The target is a pyrimidine dimer DNA glycosylase from Staphylococcus, a member of an enzyme family that initiates repair of ultraviolet-damaged DNA. The site spans several helices and loops, where a cluster of arginines and lysines lies beside a more hydrophobic surface. A 91-residue minibinder covers it with β-strands and their connecting loops.

Target sequence: MQIFRVSPNPNVSAEFLDNRRLSKQVLELYQIIRVCLGELGAIQTGTGYRNHPVVKAVYNEGNPYLWGALEIMDAMNREHLRRGGNQSEHFKNELADLRQIVEEAVEEYQLSHAKLPPFYVEGKVRIEGDEAYELYQKLLYKKWRNDKIPPRCNINLKNKGERQK

Starting binder sequence: MKIEIFDGAKSLKDFLEKVKKFAEDYAELIESLDLDYDEDEDTWIAIFRFKNGAEVVVEFLENEDDDDFVFYIFHVYDEDGEQAYGYIEIN

Computed backbone of the complex, before any changes:
């Protein structure tokens, strides 16, 4: 479970990811935001991940950066879809519903509209501050070198409906 | 060749059973299957390599906190690169 950010600009961070990490990042941000909402009491859902260091960093001891996390998820989702990544209509609706729930929770619980502060998490290590962006860049290069499949950023033309044959 | 990727999995056990069934159903077309836990990504990953050079990769991402949303990630590769990718959730 990660939030891979190589830049304070969420669009730049999304564009840096290979397709494998990008697709997974959308799903993991969905999970992280729901755990935070469940822990806050805004929705009824399981909170089994509440002790994960990434979740704890977002939850911020009861003052979660839900707005900032949503901004990152939206950037990752836009890039996933821009590349022609698949996403069911059901999950598109779930993401839209999650956005509305986050917007309501931010108002109801008087949560900050601040960006998610930079942090790096690997195993039990948590590092905060702008150093985190370089650390995630290095982590991603290491993951790509050791990957089970080659890292790719290609656009899937078949899903874009532009196929000639 | 049209390969139908299986529907989403309800659990890790269901995922592994579907991977096995897929391997059996396409056995004459498949050159190899690598099934492993990817500790770096915290996913179960199955890599089907086909005799024609195609690859189907499926990953199982468990959502312990919401049994209605169990995801798997797929990538379909051929000689021209990645031809399809995305994720399927169970509802």
């Amino acid at each position: 479970m990660q939030i891979f950010r190589v830049s304070p600009n969420p669009n730049v961070s999304a564009e840096f990811l290979d397709n494998r990490r990008l697709s997974k990042q959308v799903l993991e941000l969905y999970q992280i935001i729901r755990v935070c909402l469940g822990e806050l009491g805004a929705i009824q859902t399981g909170t089994g991940y509440r002790n994960h260091p990434v979740v704890k960093a977002v939850y911020n001891e009861g003052n979660p950066y839900l707005w900032g996390a949503l901004e990152i998820m939206d950037a990752m989702n836009r890039e996933h879809l821009r590349r022609g990544g698949n996403q069911s209509e059901h999950f598109k609706n779930e993401l839209a519903d999650l956005r509305q729930i986050v917007e309501e929770a931010v108002e109801e619980y008087q949560l900050s509209h601040a960006k998610l502060p930079p942090f790096y998490v690997e195993g039990k290590v948590r590092i905060e501050g702008d150093e985190a962006y370089e650390l995630y860049q290095k982590l991603l290069y290491k993951k790509w070198r050791n990957d089970k499949i080659p890292p790719r950023c290609n656009i899937n033309l078949k899903n874009k409906g532009e196929r000639q044959k | 060749m049209k390969i139908e990727i299986f529907d989403g999995a309800k659990s890790l056990k269901d995922f592994l059973e579907k991977v096995k069934k897929f391997a059996e159903d396409y056995a004459e077309l498949i050159e190899s299957l690598d099934l492993d836990y990817d500790e770096d990504e915290d996913t179960w990953i199955a890599i089907f390599r086909f005799k024609n050079g195609a690859e189907v990769v499926v990953e199982f991402l468990e959502n312990e906190d919401d049994d209605d949303f169990v995801f798997y990630i797929f990538h379909v590769y051929d000689e021209d690169g990645e031809q399809a990718y995305g994720y399927i959730e169970i509802n």

All structures and binding outcomes are in silico predictions from a model of the interface, not measurements. Each candidate edits the baseline, meaning the best binder so far.

## Candidate 1: p.Leu61Gln

Binder Leu61, in strand 3, rests against target Leu27. Its replacement by glutamine is predicted to be neutral, and the baseline stands. Gln61 only grazes target Lys24 and Glu28, and some packing against target Lys148 is lost elsewhere. The leucine contact therefore appears to contribute little.

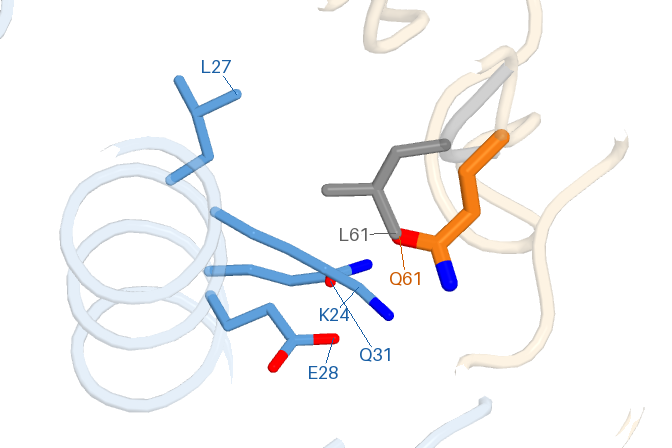
The p.Leu61Gln edit, with the old side chain in gray, the new one in orange, and target Lys24, Leu27, Glu28 and Gln31 in blue. These views use one predicted model apiece and draw its polar contacts as dashes; the discussion ignores those that don't recur across predictions.

## Candidate 2: p.Asp65Val

Valine replaces binder Asp65, a loop residue that touches target Val35 and hydrogen-bonds to the target backbone from Gly46 to Tyr49. Computed binding is essentially unchanged, and the edit is not kept. Val65 lies against target Gln31 and Arg34, and its backbone bonds to target Thr45. These new contacts may offset the lost polar network.

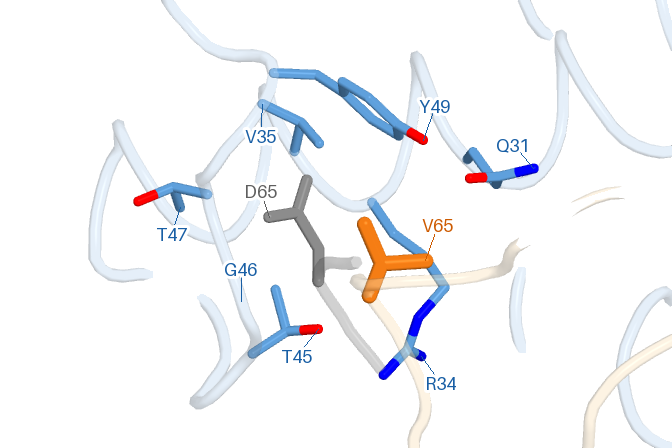
The p.Asp65Val edit near target Gln31, Arg34, Val35, Thr45 and Tyr49.

## Candidate 3: p.Gly86Ala

Binder Gly86, in strand 5, makes only marginal contact with target Ser23, His80 and Asn86. Alanine here is predicted to stabilize the complex and enters the baseline.

Ala86 forms a backbone-to-backbone hydrogen bond with target Asn86, and the binder shifts on the site. Binder Phe69 and Phe71 now reach target Arg34 and Gln31, respectively, while binder His75 exchanges packing against target Arg20 for a hydrogen bond to target Ser23. Alanine restricts the backbone more than glycine does, which may steady the strand for pairing with the target, although the repositioning could also contribute.

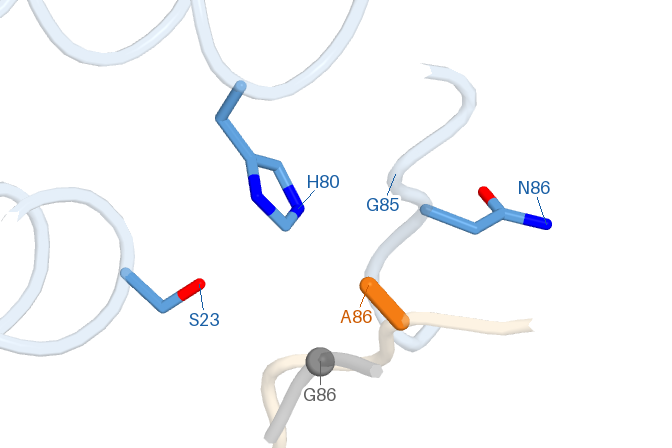
The p.Gly86Ala edit beside target Ser23, His80, Gly85 and Asn86.

## Candidate 4: p.Asp38Lys and p.Glu41Asp

Binder Asp38, in strand 1, forms a salt bridge with target Arg20, touches target Lys148 and lies near the like charge of target Asp147. Binder Glu41, in the following loop, pairs with target Arg21, Lys24 and Lys143. Together, the edits are predicted to impair binding, and both are dropped.

Lys38 merely brushes target Asn146. Asp41 pairs with target Arg20 and Arg21, but loses the lysine salt bridges and approaches target Asp147. Reversing one charge and shortening another side chain plausibly suits this basic surface poorly, but this candidate cannot separate the two effects.

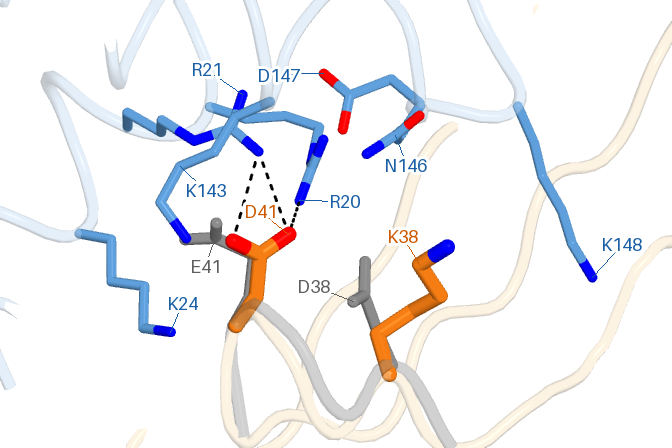
The p.Asp38Lys and p.Glu41Asp edits among target Arg20, Arg21, Lys24, Lys143, Asn146, Asp147 and Lys148.

## Candidate 5: p.Ala84Thr

Binder Ala84, in strand 5, sits just within reach of target Asn156. With threonine in its place, computed binding goes up, and this candidate becomes the baseline. Thr84 contacts target Asn159 and makes a backbone-to-backbone hydrogen bond with target Gly161. Elsewhere, binder Phe69 gains target Gln31 and Val35 as partners, and binder His75 bonds to the backbone of target Asn19. Threonine is β-branched and favors extended conformations, so it may reinforce the strand while engaging the target's C-terminal segment.

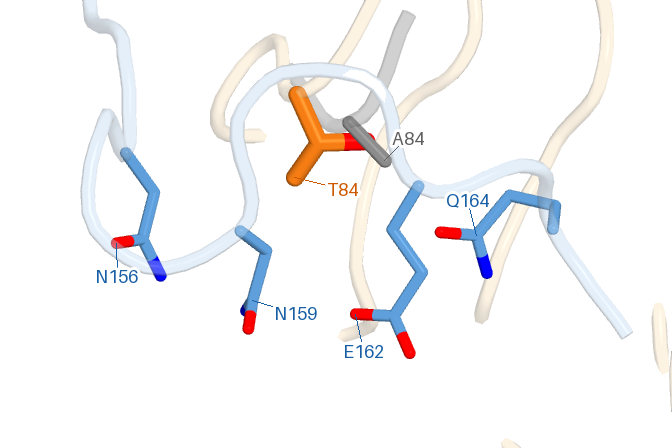
The p.Ala84Thr edit with target Asn156, Asn159, Glu162 and Gln164.

## Candidate 6: p.Asn63Asp

The binder loop residue Asn63 leans against target Tyr49 and hydrogen-bonds to it. Aspartate is expected to leave affinity about the same and is not adopted. Asp63 still touches the tyrosine but bonds to target Gln31 instead, apparently an even exchange.

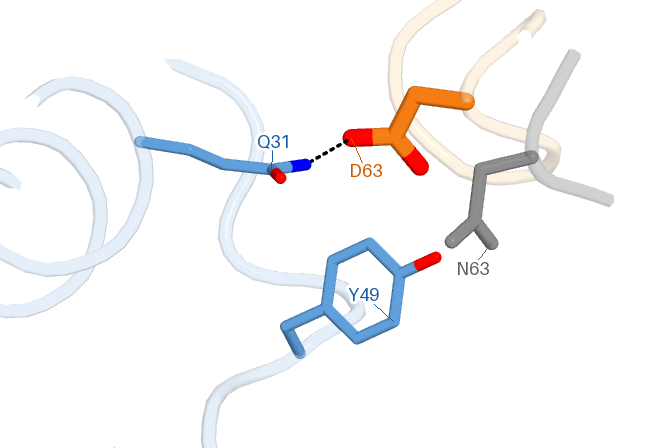
The p.Asn63Asp edit beside target Gln31 and Tyr49.

## Candidate 7: p.Asn52His and p.Tyr77Phe

Binder Asn52 occupies a loop with no persistent target contact, whereas binder Tyr77, in strand 4, lies against target Arg152. The pair of edits is predicted to be neutral, so neither is retained. His52 also finds no partner. Phe77 contacts target Ile149 as well as Arg152, while some contacts with target Gln31 and Asn156 lapse elsewhere. The ring seems sufficient without its hydroxyl, though this edit is not tested alone.

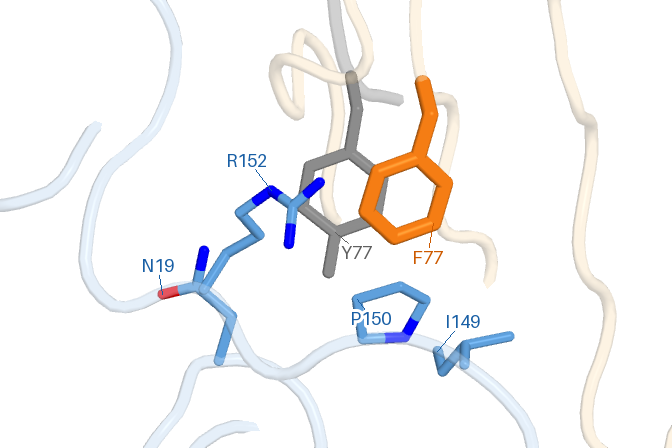
The p.Tyr77Phe edit near target Asn19, Ile149, Pro150 and Arg152.

## Candidate 8: p.Glu55Gln

This edit removes the charge of binder Glu55, in strand 3, which forms a salt bridge with target Arg152. Computed binding holds level, and the baseline keeps glutamate. Gln55 hydrogen-bonds to the same arginine, suggesting that the charge is dispensable.

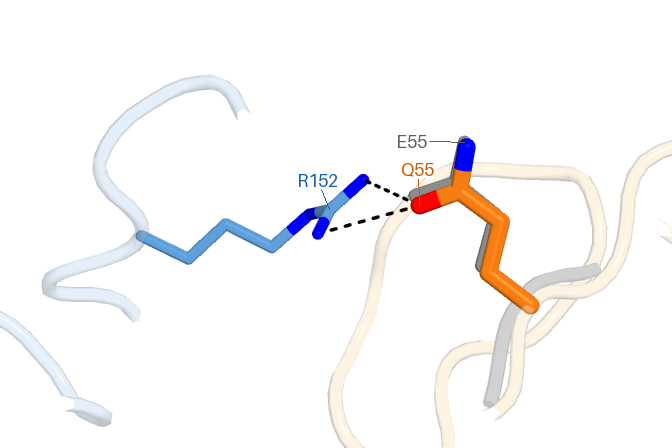
The p.Glu55Gln edit with target Arg152.

## Candidate 9: p.Asn63Tyr

Binder Asn63, the loop partner of target Tyr49, now becomes tyrosine. The edit is predicted neither to stabilize nor to destabilize the complex and is set aside. Tyr63 rests against target Gln31 and Tyr49 without the original hydrogen bond. Together with the aspartate result, this suggests a permissive position.

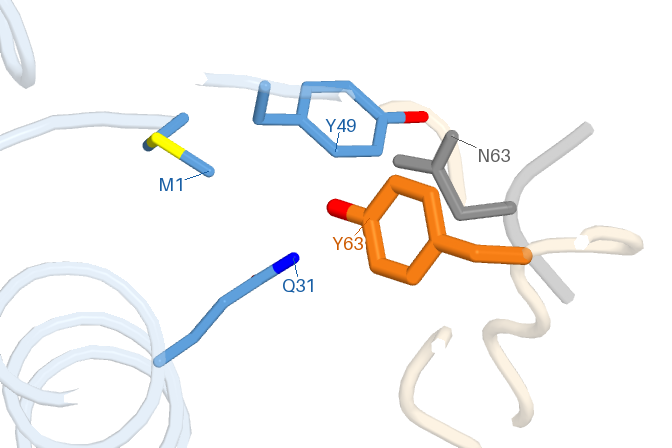
The p.Asn63Tyr edit near target Met1, Gln31 and Tyr49.

## Candidate 10: p.Asp40Glu

Binder Asp40, in a loop, bonds through its backbone to target Lys143. Lengthening it to glutamate has no clear effect on predicted binding, and the baseline is unchanged. Glu40 keeps that bond and adds a salt bridge to the lysine. The extra charge pair may offer little because binder Glu41 already engages the same residue.

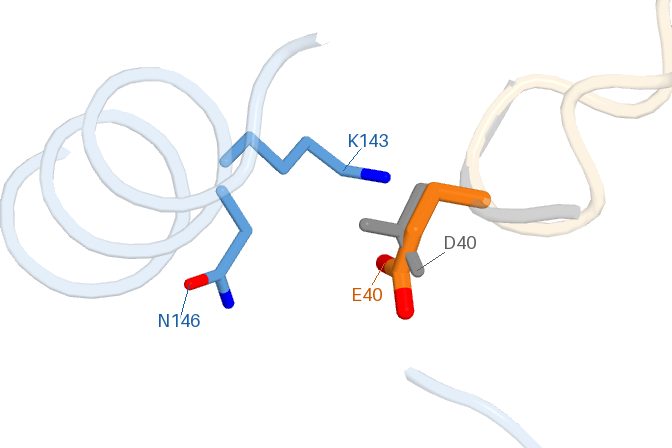
The p.Asp40Glu edit beside target Lys143 and Asn146.

## Candidate 11: p.Ile47Met

In strand 2, binder Ile47 meets target Lys148 and Ile149. Methionine is predicted to be neutral and is not carried forward. Met47 touches the same residues, so either nonpolar shape appears to serve.

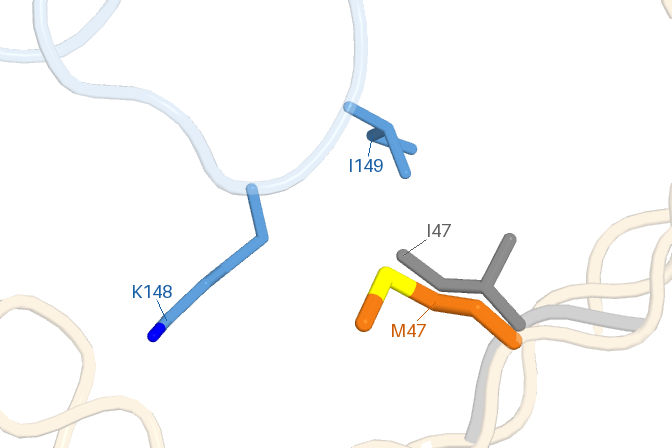
The p.Ile47Met edit with target Lys148 and Ile149.

## Candidate 12: p.Ile90Ser

Binder Ile90, in strand 5, nestles among target Tyr30, His90, Phe91 and Glu94. Expected affinity is much the same with serine, and isoleucine stays. Of those partners, Ser90 retains only target Phe91, while the backbone of binder Asn91 gains a hydrogen bond to target His90. The contacts do not fully explain why the lost packing is tolerated.

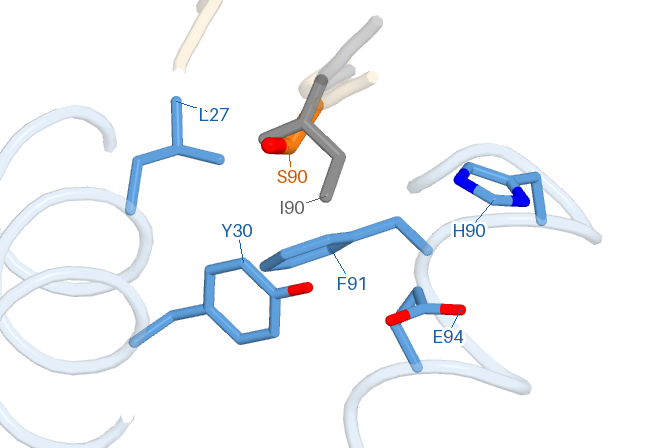
The p.Ile90Ser edit among target Leu27, Tyr30, His90, Phe91 and Glu94.

## Candidate 13: p.Lys2Arg

Lys2, near the binder's N-terminus, scarcely reaches target Lys165. Arginine is predicted neither to improve nor to impair binding and is not kept. Arg2 has no lasting target contact, consistent with a peripheral position.

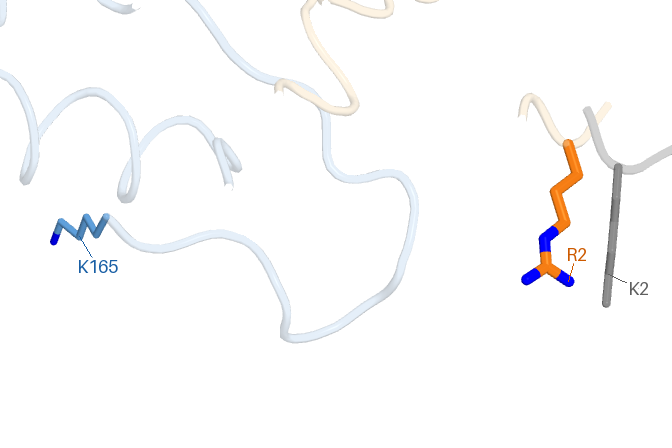
The p.Lys2Arg edit and target Lys165.

## Candidate 14: p.Glu41Asp

Binder Glu41, the loop residue that pairs with target Arg21, Lys24 and Lys143, is now shortened on its own. The edit is predicted to be deleterious and is discarded. Asp41 holds on to target Lys24 alone, and neighboring binder Asp40 loses its backbone bond to target Lys143.

Because the charge is preserved, reach is the likely explanation. Both candidates containing Asp41 lose the salt bridge to target Lys143, suggesting that glutamate's extra methylene is needed to span the basic cluster. This edit could account for the outcome of candidate 4, leaving the effect of p.Asp38Lys unresolved.

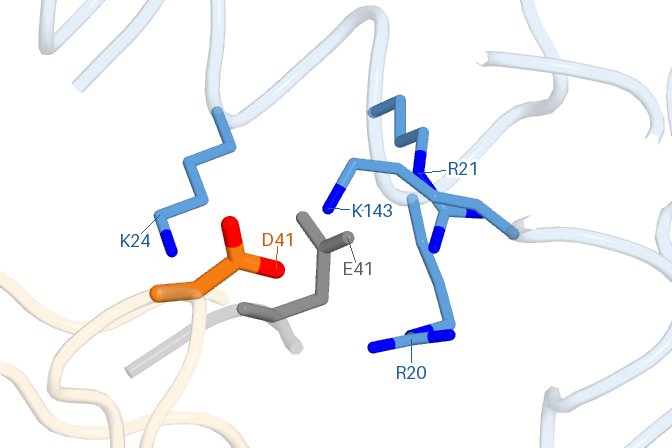
The p.Glu41Asp edit among target Arg20, Arg21, Lys24 and Lys143.

## Candidate 15: p.Ile30Leu and p.Glu55Val

The binder loop residue Ile30 has no consistent target partner, while binder Glu55 pairs with target Arg152. With both edited, computed binding stays about level, and the baseline is retained. Neither Leu30 nor Val55 engages the target, although binder Asp80 gains a salt bridge with target Arg163. As with glutamine at position 55, the original charge pair appears nonessential.

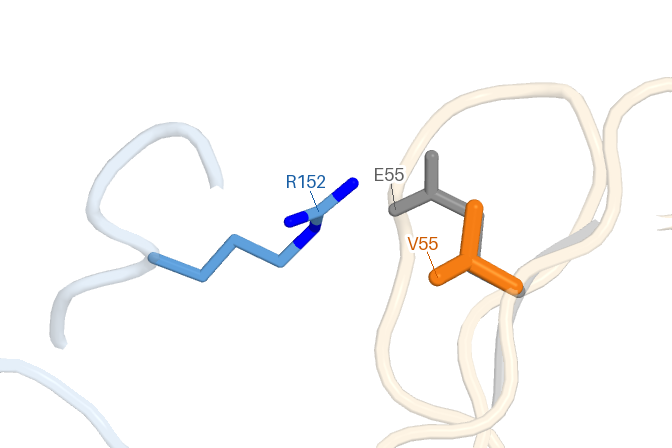
The p.Glu55Val edit with target Arg152.

## Candidate 16: p.Ala54Arg and p.Leu61Arg

Arginine replaces binder Ala54 and Leu61, both in strand 3. Neither maintains a target contact in the baseline, as Leu61 no longer rests against target Leu27. The combination is expected to enhance affinity, and both edits join the baseline.

Arg61 forms a salt bridge with target Glu28, despite the nearby positive charge of target Lys24, whereas Arg54 makes no persistent contact. Binder Phe69 also gains target Gly46 and Tyr49 as partners and leaves target Arg34. The new salt bridge is a plausible cause, consistent with the neutral prediction for uncharged glutamine on an earlier baseline. Neither arginine is tested alone, however, so the credit belongs to the pair.

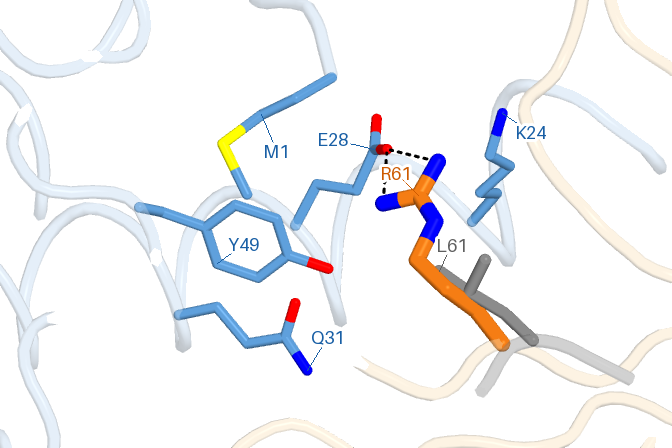
The p.Leu61Arg edit near target Met1, Lys24, Glu28, Gln31 and Tyr49.

## Candidate 17: p.Asp25Lys

Binder Asp25 lies in helix 1, away from the target. Reversing its charge is predicted to be neutral, and the edit is not adopted. Lys25 likewise stays clear of the interface, which probably explains the tolerance, although some packing contacts rearrange elsewhere.

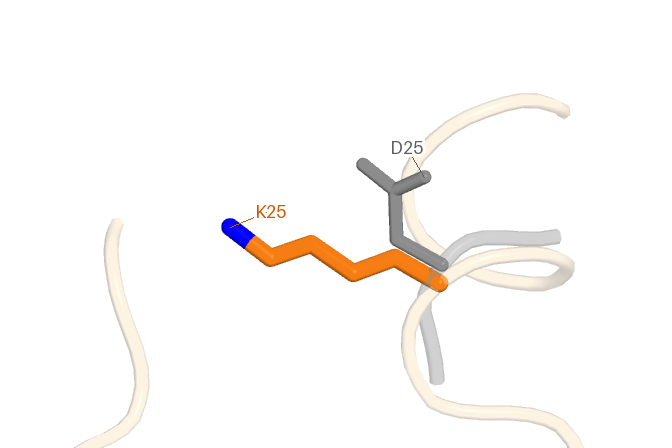
The p.Asp25Lys edit, with no target residue near enough to be shown.

## Resulting design and target preferences

The best design overall is candidate 16, which carries p.Ala54Arg, p.Leu61Arg, p.Ala84Thr and p.Gly86Ala. It is predicted to bind far better than the starting design, and its interface is modelled with confidence.

Final binder sequence: MKIEIFDGAKSLKDFLEKVKKFAEDYAELIESLDLDYDEDEDTWIAIFRFKNGREVVVEFRENEDDDDFVFYIFHVYDEDGEQTYAYIEIN

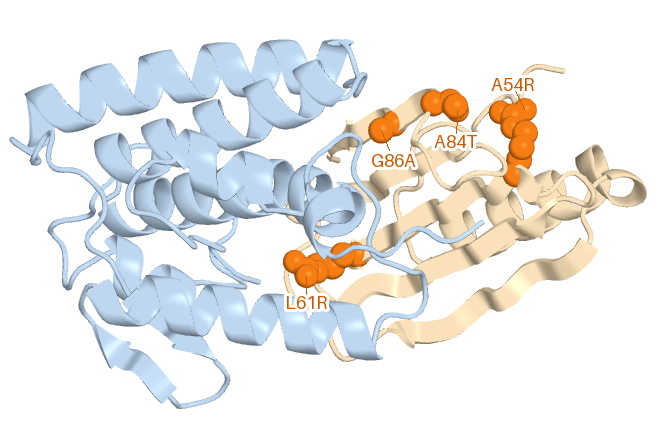
The final complex, with the target in pale blue, the binder in pale orange and side chains that differ from the start as orange spheres.

The predictions favor acidic side chains opposite the target's basic cluster. The clearest case is binder position 41, where glutamate reaches target Arg21, Lys24 and Lys143. Binder Asp38 and Glu59 pair with target Arg20, and binder Asp36 with target Lys148, though their separate contributions are untested. Opposite target Glu28, the favored design instead places arginine at binder position 61, accompanied by Arg54.

In strand 5, the predictions favor alanine over glycine at position 86 and threonine over alanine at position 84. Binder Ala86 and Ile88 pair with the target backbone at Asn86 and Ser88. The contacts of Thr84 do not persist in the final interface, so its value may lie in shaping the strand.

Nonpolar side chains supply much of the remaining modelled interface. Binder Phe71, Ile73 and Ile88, none of them edited, gather around target Leu27. Binder Phe69 lies against target Val35 and Tyr49, and binder Ile45, Ile47 and Val57 cover the target segment Lys148–Ile149.

The tested edits at binder positions 40, 47, 55, 63, 65, 77 and 90 make little difference to computed binding, even when they add or remove a salt bridge. What the predictions disfavor is shortening binder Glu41 to aspartate, either alone or together with a lysine at position 38.